# Mutating a nanobody against a DUF930 protein

The target was a DUF930 domain-containing protein from Paludibacterium paludis, possibly a single domain of it. Its binding site combined helices, strands and loops, with aromatic side chains set among charged ones.

Target sequence: MQTVLWKSVMTTVLIGITALAHADEPVKLSEAQQKRVDAAIARLKSAEDRATASAWSTAKKAAEILCGPASLRAAKKQDPSVDKVFLGDNSTESLKLVSAGRLEGRGSMRTRKGWRDMTFVCTLNPMSGKTVRVAITPTR

Starting nanobody: QVQLVESGGGLVQVGGSLRLSCVVSGSIFSSSDIGWYRQAPGKRREMVADIYDDGRIDYAGSVKGRFTISRDNAKKTSYLQMNNVKPEDTGVYYCRLYGFGTYWGQGTQVTVSS

Predicted structure:
Amino acid sequence: MQTVLWKSVMTTVLIGITALAHADEPVKLSEAQQKRVDAAIARLKSAEDRATASAWSTAKKAAEILCGPASLRAAKKQDPSVDKVFLGDNSTESLKLVSAGRLEGRGSMRTRKGWRDMTFVCTLNPMSGKTVRVAITPTR
Amino acid sequence: QVQLVESGGGLVQVGGSLRLSCVVSGSIFSSSDIGWYRQAPGKRREMVADIYDDGRIDYAGSVKGRFTISRDNAKKTSYLQMNNVKPEDTGVYYCRLYGFGTYWGQGTQVTVSS
Repeated sequence: MQTVLWKSVMTTVLIGITALAHADEPVKLSEAQQKRVDAAIARLKSAEDRATASAWSTAKKAAEILCGPASLRAAKKQDPSVDKVFLGDNSTESLKLVSAGRLEGRGSMRTRKGWRDMTFVCTLNPMSGKTVRVAITPTR
Repeated sequence: QVQLVESGGGLVQVGGSLRLSCVVSGSIFSSSDIGWYRQAPGKRREMVADIYDDGRIDYAGSVKGRFTISRDNAKKTSYLQMNNVKPEDTGVYYCRLYGFGTYWGQGTQVTVSS
């Protein structure tokens, strides 16, 4: 009886503490946003590319699929020579989906002089699934 | 997840040749740009060559005419052919992918000896 109680108390305390760890709830995209993401992935030609994009985190999917086109337009307003923008890097902290309405992070843009690093804030409309605006700040 | 694996580094004599390879996995390679960078001891990492998804190529002035960058989209691979190598070409060579993010490989050592 004491051995069972000790074992239960130790297990409950350790498991209970770890099970009650305050992990942030994952930010989810709205239904309209998810529909746009799923459609864009489905249009990729190769099964390998579809599998690659399907395995992206929610933040990565939002960055490349929802924010990408508006990011290119915003970058072109700052520097008309920009013809590509990519968002995120090797670090999992490079993209943060703050809410279904806001994605922040690091990226890069291709200029006439080569690739240039930047930070960005992407404002999204969860109701329509469209991107409202992207603010880009080049880094040195 | 995106991974870049460089290979082909080693010891090469001045005036010799070496071919580096970078195999990319976990990316949509055909719409990506890829480049080679190097870091000599005591120096900052510098661009060596970029090859774009549309076939355009840029070289650093110090390697133009001696190095050739290429890519094989079916194999998701970039090559750097290094000819007529010089002592100043010694360093760690990294590939870098601009493809739905920006990613670095871990590097391969090239040592040019007399």

Residues are numbered sequentially along each chain, without an antibody numbering scheme. All structures were predictions, and every outcome was computed from their interfaces rather than measured.

Initially, the binder's CDR3 lay against target Trp56, Lys60, Glu64, Phe86 and the Gly88 to Asn90 loop, while binder Asp33 and Asp53 paired with target Lys84 and Arg110. Each design was built on the best so far, the incumbent, and compared with it.

## 1. T102S

T102S, in CDR3, ranked higher and became the incumbent. Serine kept the backbone-to-backbone hydrogen bond that threonine had made with target Gly88. The mutation removed only a methyl group, and the unchanged contacts did not explain the gain.

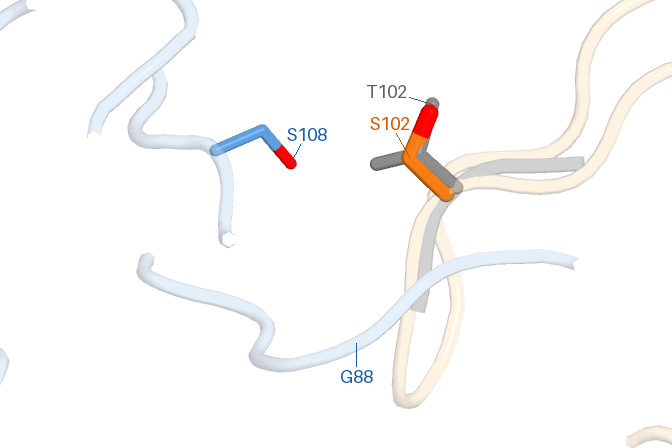
T102S near target Gly88 and Ser108, with the old side chain gray, the new one orange and target residues blue. The close-ups each come from a single predicted structure, whose polar contacts are dashed; the text counts only contacts that most of the models share.

## 2. G99Y

G99Y, in CDR3, far outperformed the incumbent in silico and was carried forward. Glycine had only grazed target Phe86, whereas tyrosine hydrogen-bonded to target Asp49. Reaching this carboxylate apparently outweighed losses in CDR1: Ile28's packing against target Asp49, and the bonds from Ser31 and Asp33 to target Lys84.

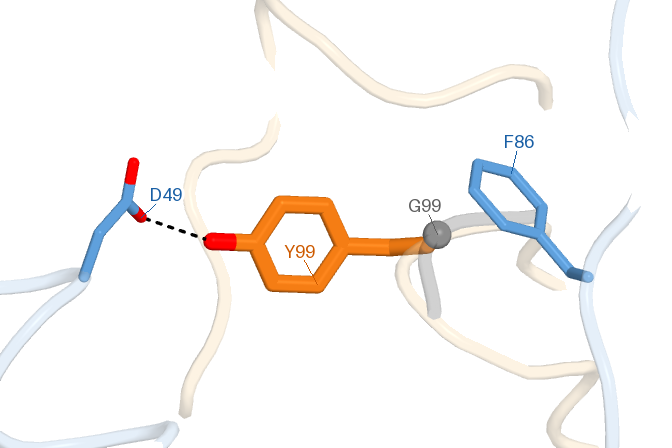
G99Y with target Asp49 and Phe86.

## 3. G101V

G101V, in CDR3, ranked far lower and was discarded. Glycine had sat lightly among target Lys60, Glu64 and Phe86 to Gly88. Valine pressed against Lys60, Gly88 and Asp89, and binder Phe100 lost its backbone hydrogen bond to Lys60. The branched side chain probably displaced the loop from a tight space.

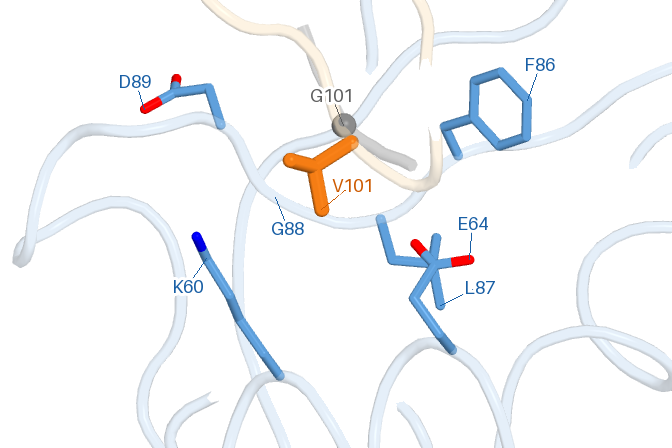
G101V among target Lys60, Glu64, Gly88 and Asp89.

## 4. Y98W/F100Y/Y103E

The CDR3 combination Y98W/F100Y/Y103E underperformed in silico and was dropped. Trp98 retained target Trp115 but lost Phe86 and Ser108, while Tyr100 kept phenylalanine's contacts and added Phe86. Glu103 replaced packing against target Asn90 with a hydrogen bond. Binder Ser102 and Trp104 lost their backbone bonds to that target loop, a plausible cost that could not be assigned to one mutation.

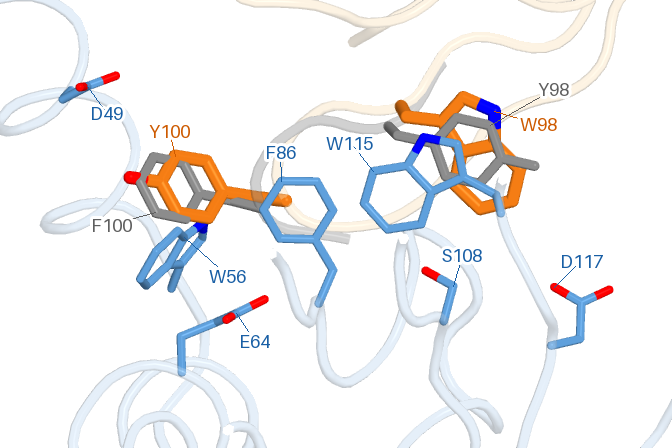
Y98W and F100Y with target Trp56, Glu64, Phe86 and Trp115.

## 5. S102Q

S102Q was predicted to be deleterious, so serine stayed. Glutamine preserved the backbone bonds to target Gly88 and Asn90, rested against Asp89 and Ser108, and hydrogen-bonded to the Gly107 backbone. Binder Tyr98 lost its contact with Ser108. Since serine had also outranked threonine, small size may have mattered more here than added contacts.

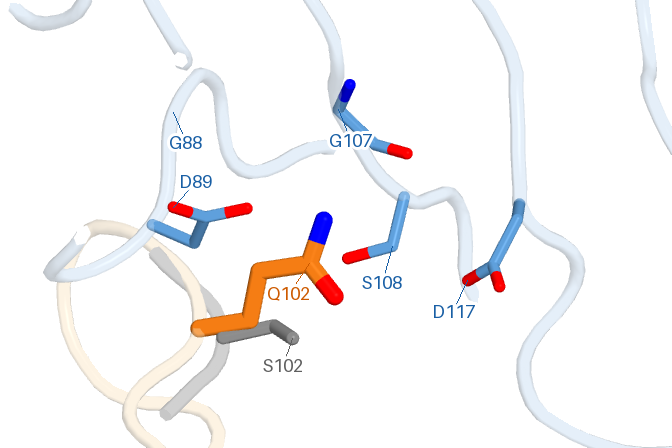
S102Q beside target Gly88, Asp89, Gly107 and Ser108.

## 6. D58Y

D58Y, in CDR2, was predicted to be neutral and was not retained. Aspartate had skimmed target Arg112 to Gly114, while tyrosine packed against Lys113 and Gly114. Binder Asp50 and Tyr52 gained hydrogen bonds to the target backbone, and Tyr98 lost target Ser108. Enlarging this edge of the interface brought no net benefit.

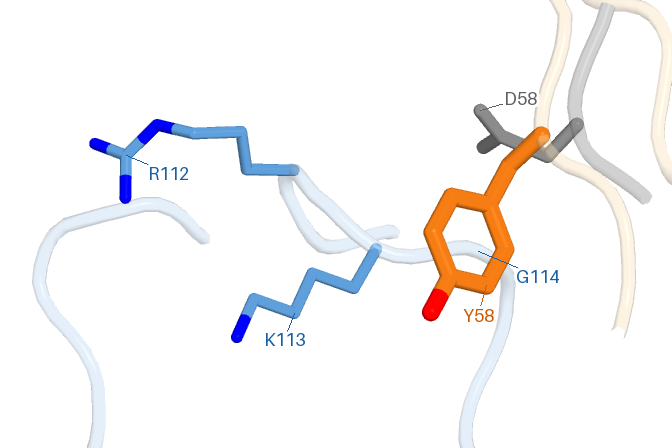
D58Y with target Arg112, Lys113 and Gly114.

## 7. S27I/Y99R/F100Y

S27I/Y99R/F100Y ranked lower, leaving the incumbent in place. In CDR1, Ile27 made a backbone hydrogen bond to target Glu48, which serine had only brushed. Arg99 replaced tyrosine's hydrogen bond to target Asp49 with a salt bridge, and Tyr100 added packing against the same aspartate. These seemingly favorable contacts did not account for the decline.

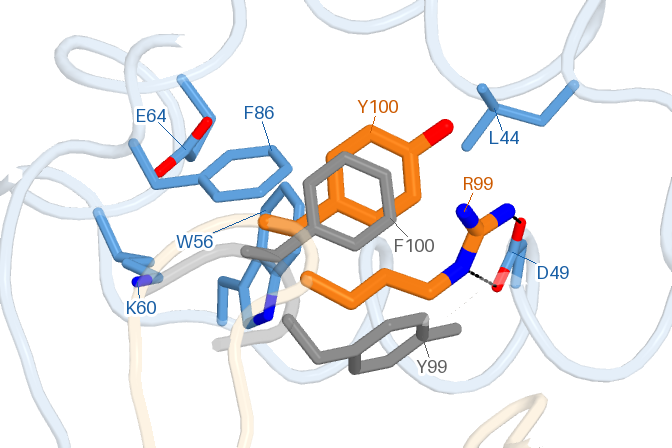
Y99R and F100Y near target Asp49, Trp56, Lys60 and Glu64.

## 8. Y99L

Y99L underperformed in silico and was set aside. Leucine, whose side chain cannot hydrogen-bond, lost the link to target Asp49 and scarcely reached Phe86. This suggested that hydrophobic bulk could not substitute for tyrosine's length and polar tip.

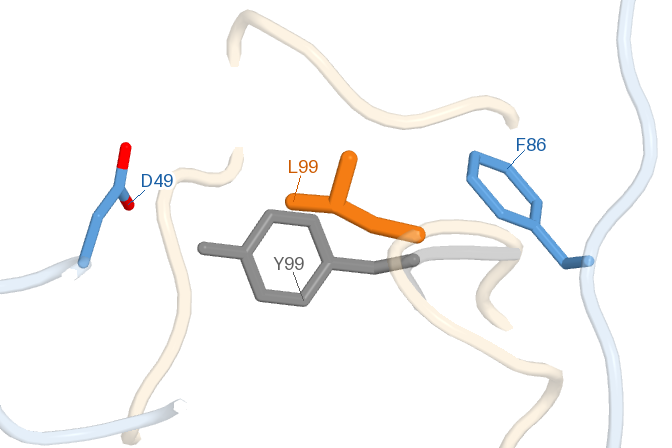
Y99L with target Asp49 and Phe86.

## 9. I28V/F100Y/Y103F

I28V/F100Y/Y103F outperformed the incumbent in silico and replaced it. In CDR1, Val28 lay against target Glu48 as isoleucine had. Tyr100 preserved the packing against target Trp56 and Glu64 and the backbone bond to Lys60. Phe103, lacking tyrosine's hydroxyl, contacted target Asp89 as well as Asn90. That broader contact may have helped, but none of these mutations was tested alone.

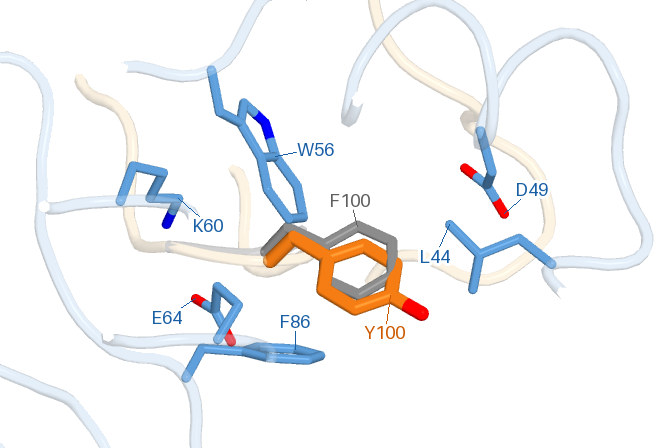
F100Y with target Trp56, Lys60, Glu64 and Phe86.

## 10. G26S/Y99F/G101I

G26S/Y99F/G101I ranked far lower and was rejected. Position 26, in CDR1, remained peripheral. Phe99 lacked the hydroxyl to bond with target Asp49, and Ile101 traded glycine's backbone bond to target Glu64 for packing against Lys60 and Gly88 to Asn90. Binder Asp53 also lost its salt bridges to target Lys84 and Arg110. Earlier single mutations made both CDR3 changes plausible causes.

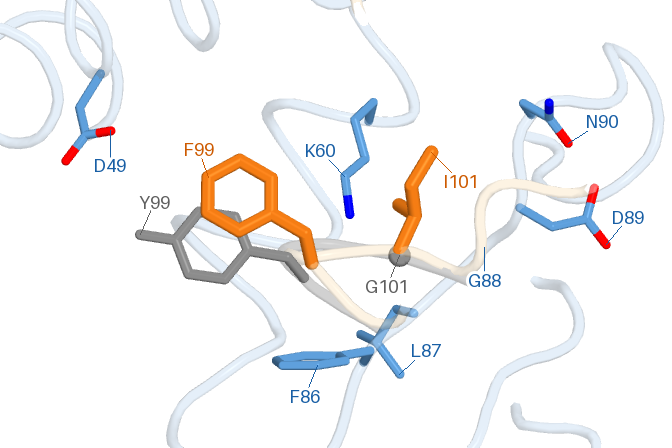
Y99F and G101I near target Asp49, Lys60, Gly88, Asp89 and Asn90.

## 11. Y99W

Y99W was predicted to be deleterious, and tyrosine was kept. Tryptophan leaned on target Thr52 instead of packing and hydrogen-bonding with Asp49, while binder Phe103 lost target Asp89. A larger aromatic ring apparently could not present its hydrogen-bond donor where tyrosine did.

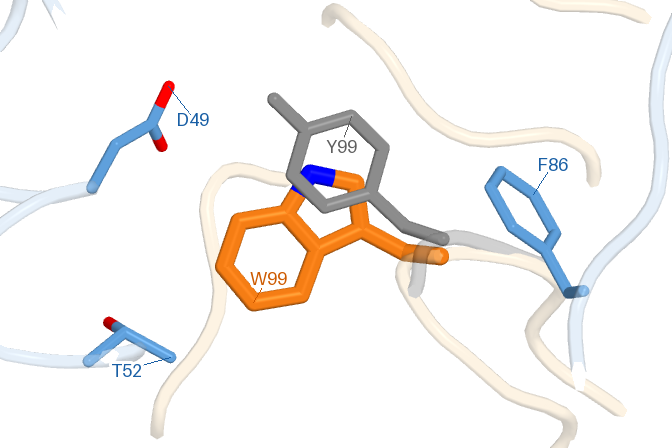
Y99W with target Asp49, Thr52 and Phe86.

## 12. G101K

G101K underperformed by a wide margin in silico and was discarded. Although lysine lay against target Asp89 and Asn90, it formed no salt bridge, and the backbone bond to target Glu64 disappeared. Binder Asp53 lost its salt bridges and Val28 left target Glu48, suggesting that accommodating the side chain shifted the nanobody.

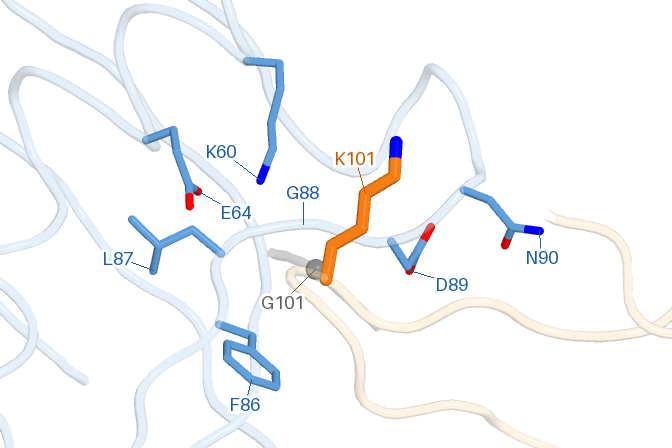
G101K among target Lys60, Glu64, Asp89 and Asn90.

## 13. V28E/D33E/G101S

V28E/D33E/G101S ranked far lower and was not adopted. Glu28 made a backbone hydrogen bond to target Glu48 but brought like charges together. Glu33, also in CDR1, preserved aspartate's bonds to target Arg110 and Trp115. Ser101 hydrogen-bonded to target Lys60 and gave up the backbone bond to Glu64. Repulsion and the loss of glycine were both credible costs, though inseparable here.

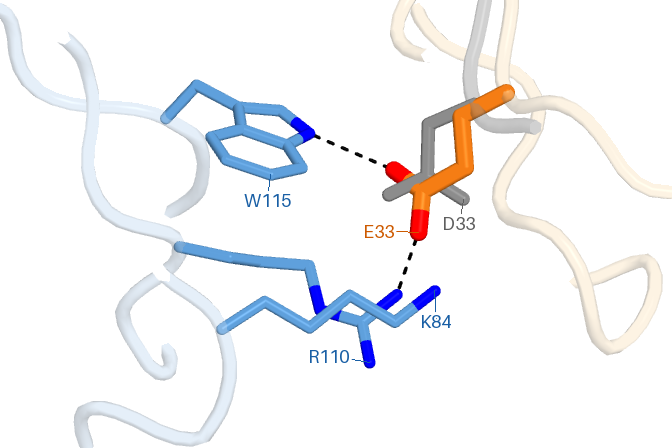
D33E with target Lys84, Arg110 and Trp115.

## 14. F103E

F103E was predicted to be strongly deleterious, so phenylalanine remained. Glutamate hydrogen-bonded to target Asn90 but surrendered the ring's packing across Asp89 and Asn90. A carboxylate was probably a poor neighbor for this acidic loop, consistent with design 4, which also carried Glu103.

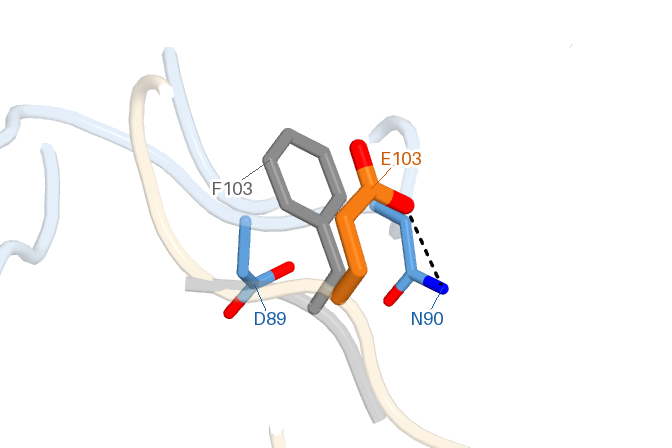
F103E beside target Asp89 and Asn90.

## 15. Y100I

With Y100I, the design ranked far lower and was dropped. Isoleucine still touched target Trp56 and added Asp49, but lost the packing against Glu64 and the backbone bond to Lys60. Binder Val28 also left target Glu48. A side chain branched near the backbone seemingly seated CDR3 less well than a flat ring.

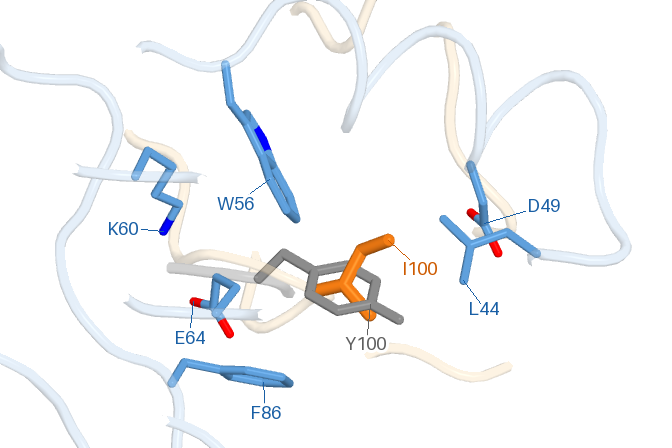
Y100I with target Asp49, Trp56, Lys60 and Glu64.

## 16. Y98N

Y98N ranked about level with the incumbent, which stayed. Asparagine maintained contact with target Trp115 but lost Phe86 and Ser108, while binder Tyr100 picked up Phe86. The ring at position 98 therefore appeared dispensable, perhaps because Tyr100 compensated.

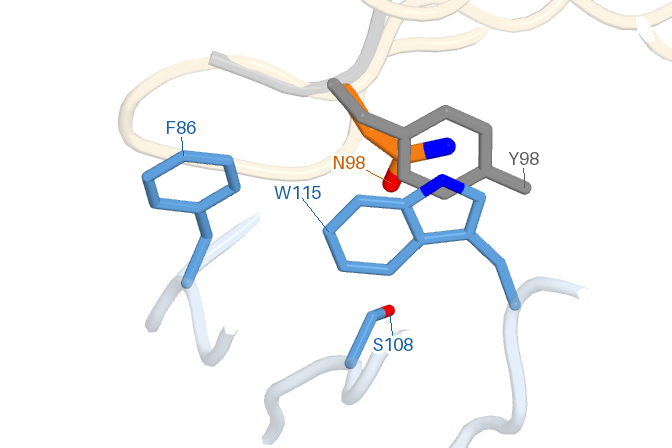
Y98N with target Phe86, Ser108 and Trp115.

## 17. Y100K

Y100K underperformed in silico and was not kept. Lysine preserved the backbone bond to target Lys60 but lost the packing against Trp56 and Glu64, and binder Asp53 lost its salt bridges. No charge pair with Glu64 formed in return, again suggesting that this surface suited an aromatic ring.

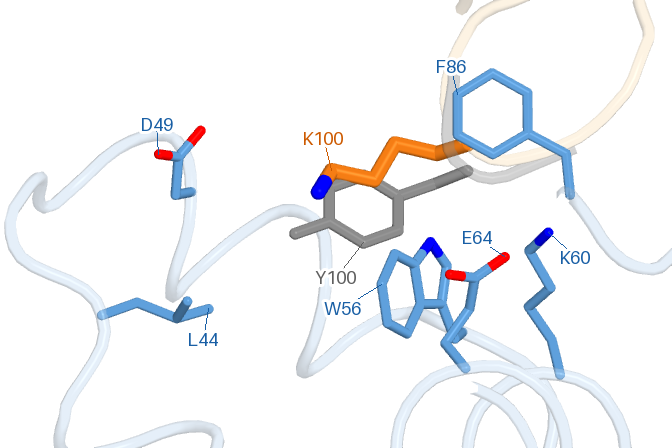
Y100K near target Trp56, Lys60 and Glu64.

## The resulting nanobody

Design 9 was the best overall and ranked far higher than the start, with a confidently predicted interface. It carried I28V/G99Y/F100Y/T102S/Y103F.

Final sequence: QVQLVESGGGLVQVGGSLRLSCVVSGSVFSSSDIGWYRQAPGKRREMVADIYDDGRIDYAGSVKGRFTISRDNAKKTSYLQMNNVKPEDTGVYYCRLYYYGSFWGQGTQVTVSS

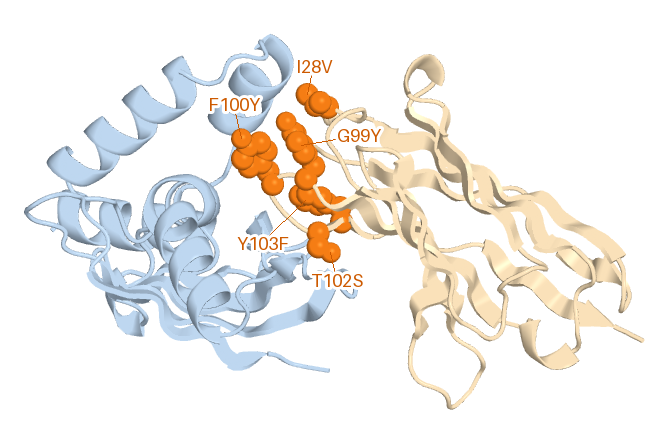
The final complex, with the target pale blue, the binder pale orange and side chains that differ from the start as orange spheres.

## What the predictions favored

The predictions favored a specific run of CDR3 side chains. Position 99 did best with tyrosine, hydrogen-bonded to target Asp49. Position 100 suited an aromatic ring against target Trp56 and Glu64, with its backbone bonded to Lys60. Glycine at 101 and serine at 102 probably let the loop approach closely, and phenylalanine at 103 covered target Asp89 and Asn90.

Around this core, binder Asp33 and Asp53 paired with target Arg110, Asp53 with Lys84, Lys76 with Glu48, and Arg96 with Asp117, although these salt bridges were never tested individually. Binder positions 58 and 98 each tolerated a substitution without gain.

The predictions disfavored leucine or tryptophan at 99, isoleucine or lysine at 100, glutamine at 102 and glutamate at 103. Most consistently, they disfavored replacing Gly101, even when the new side chain added contacts.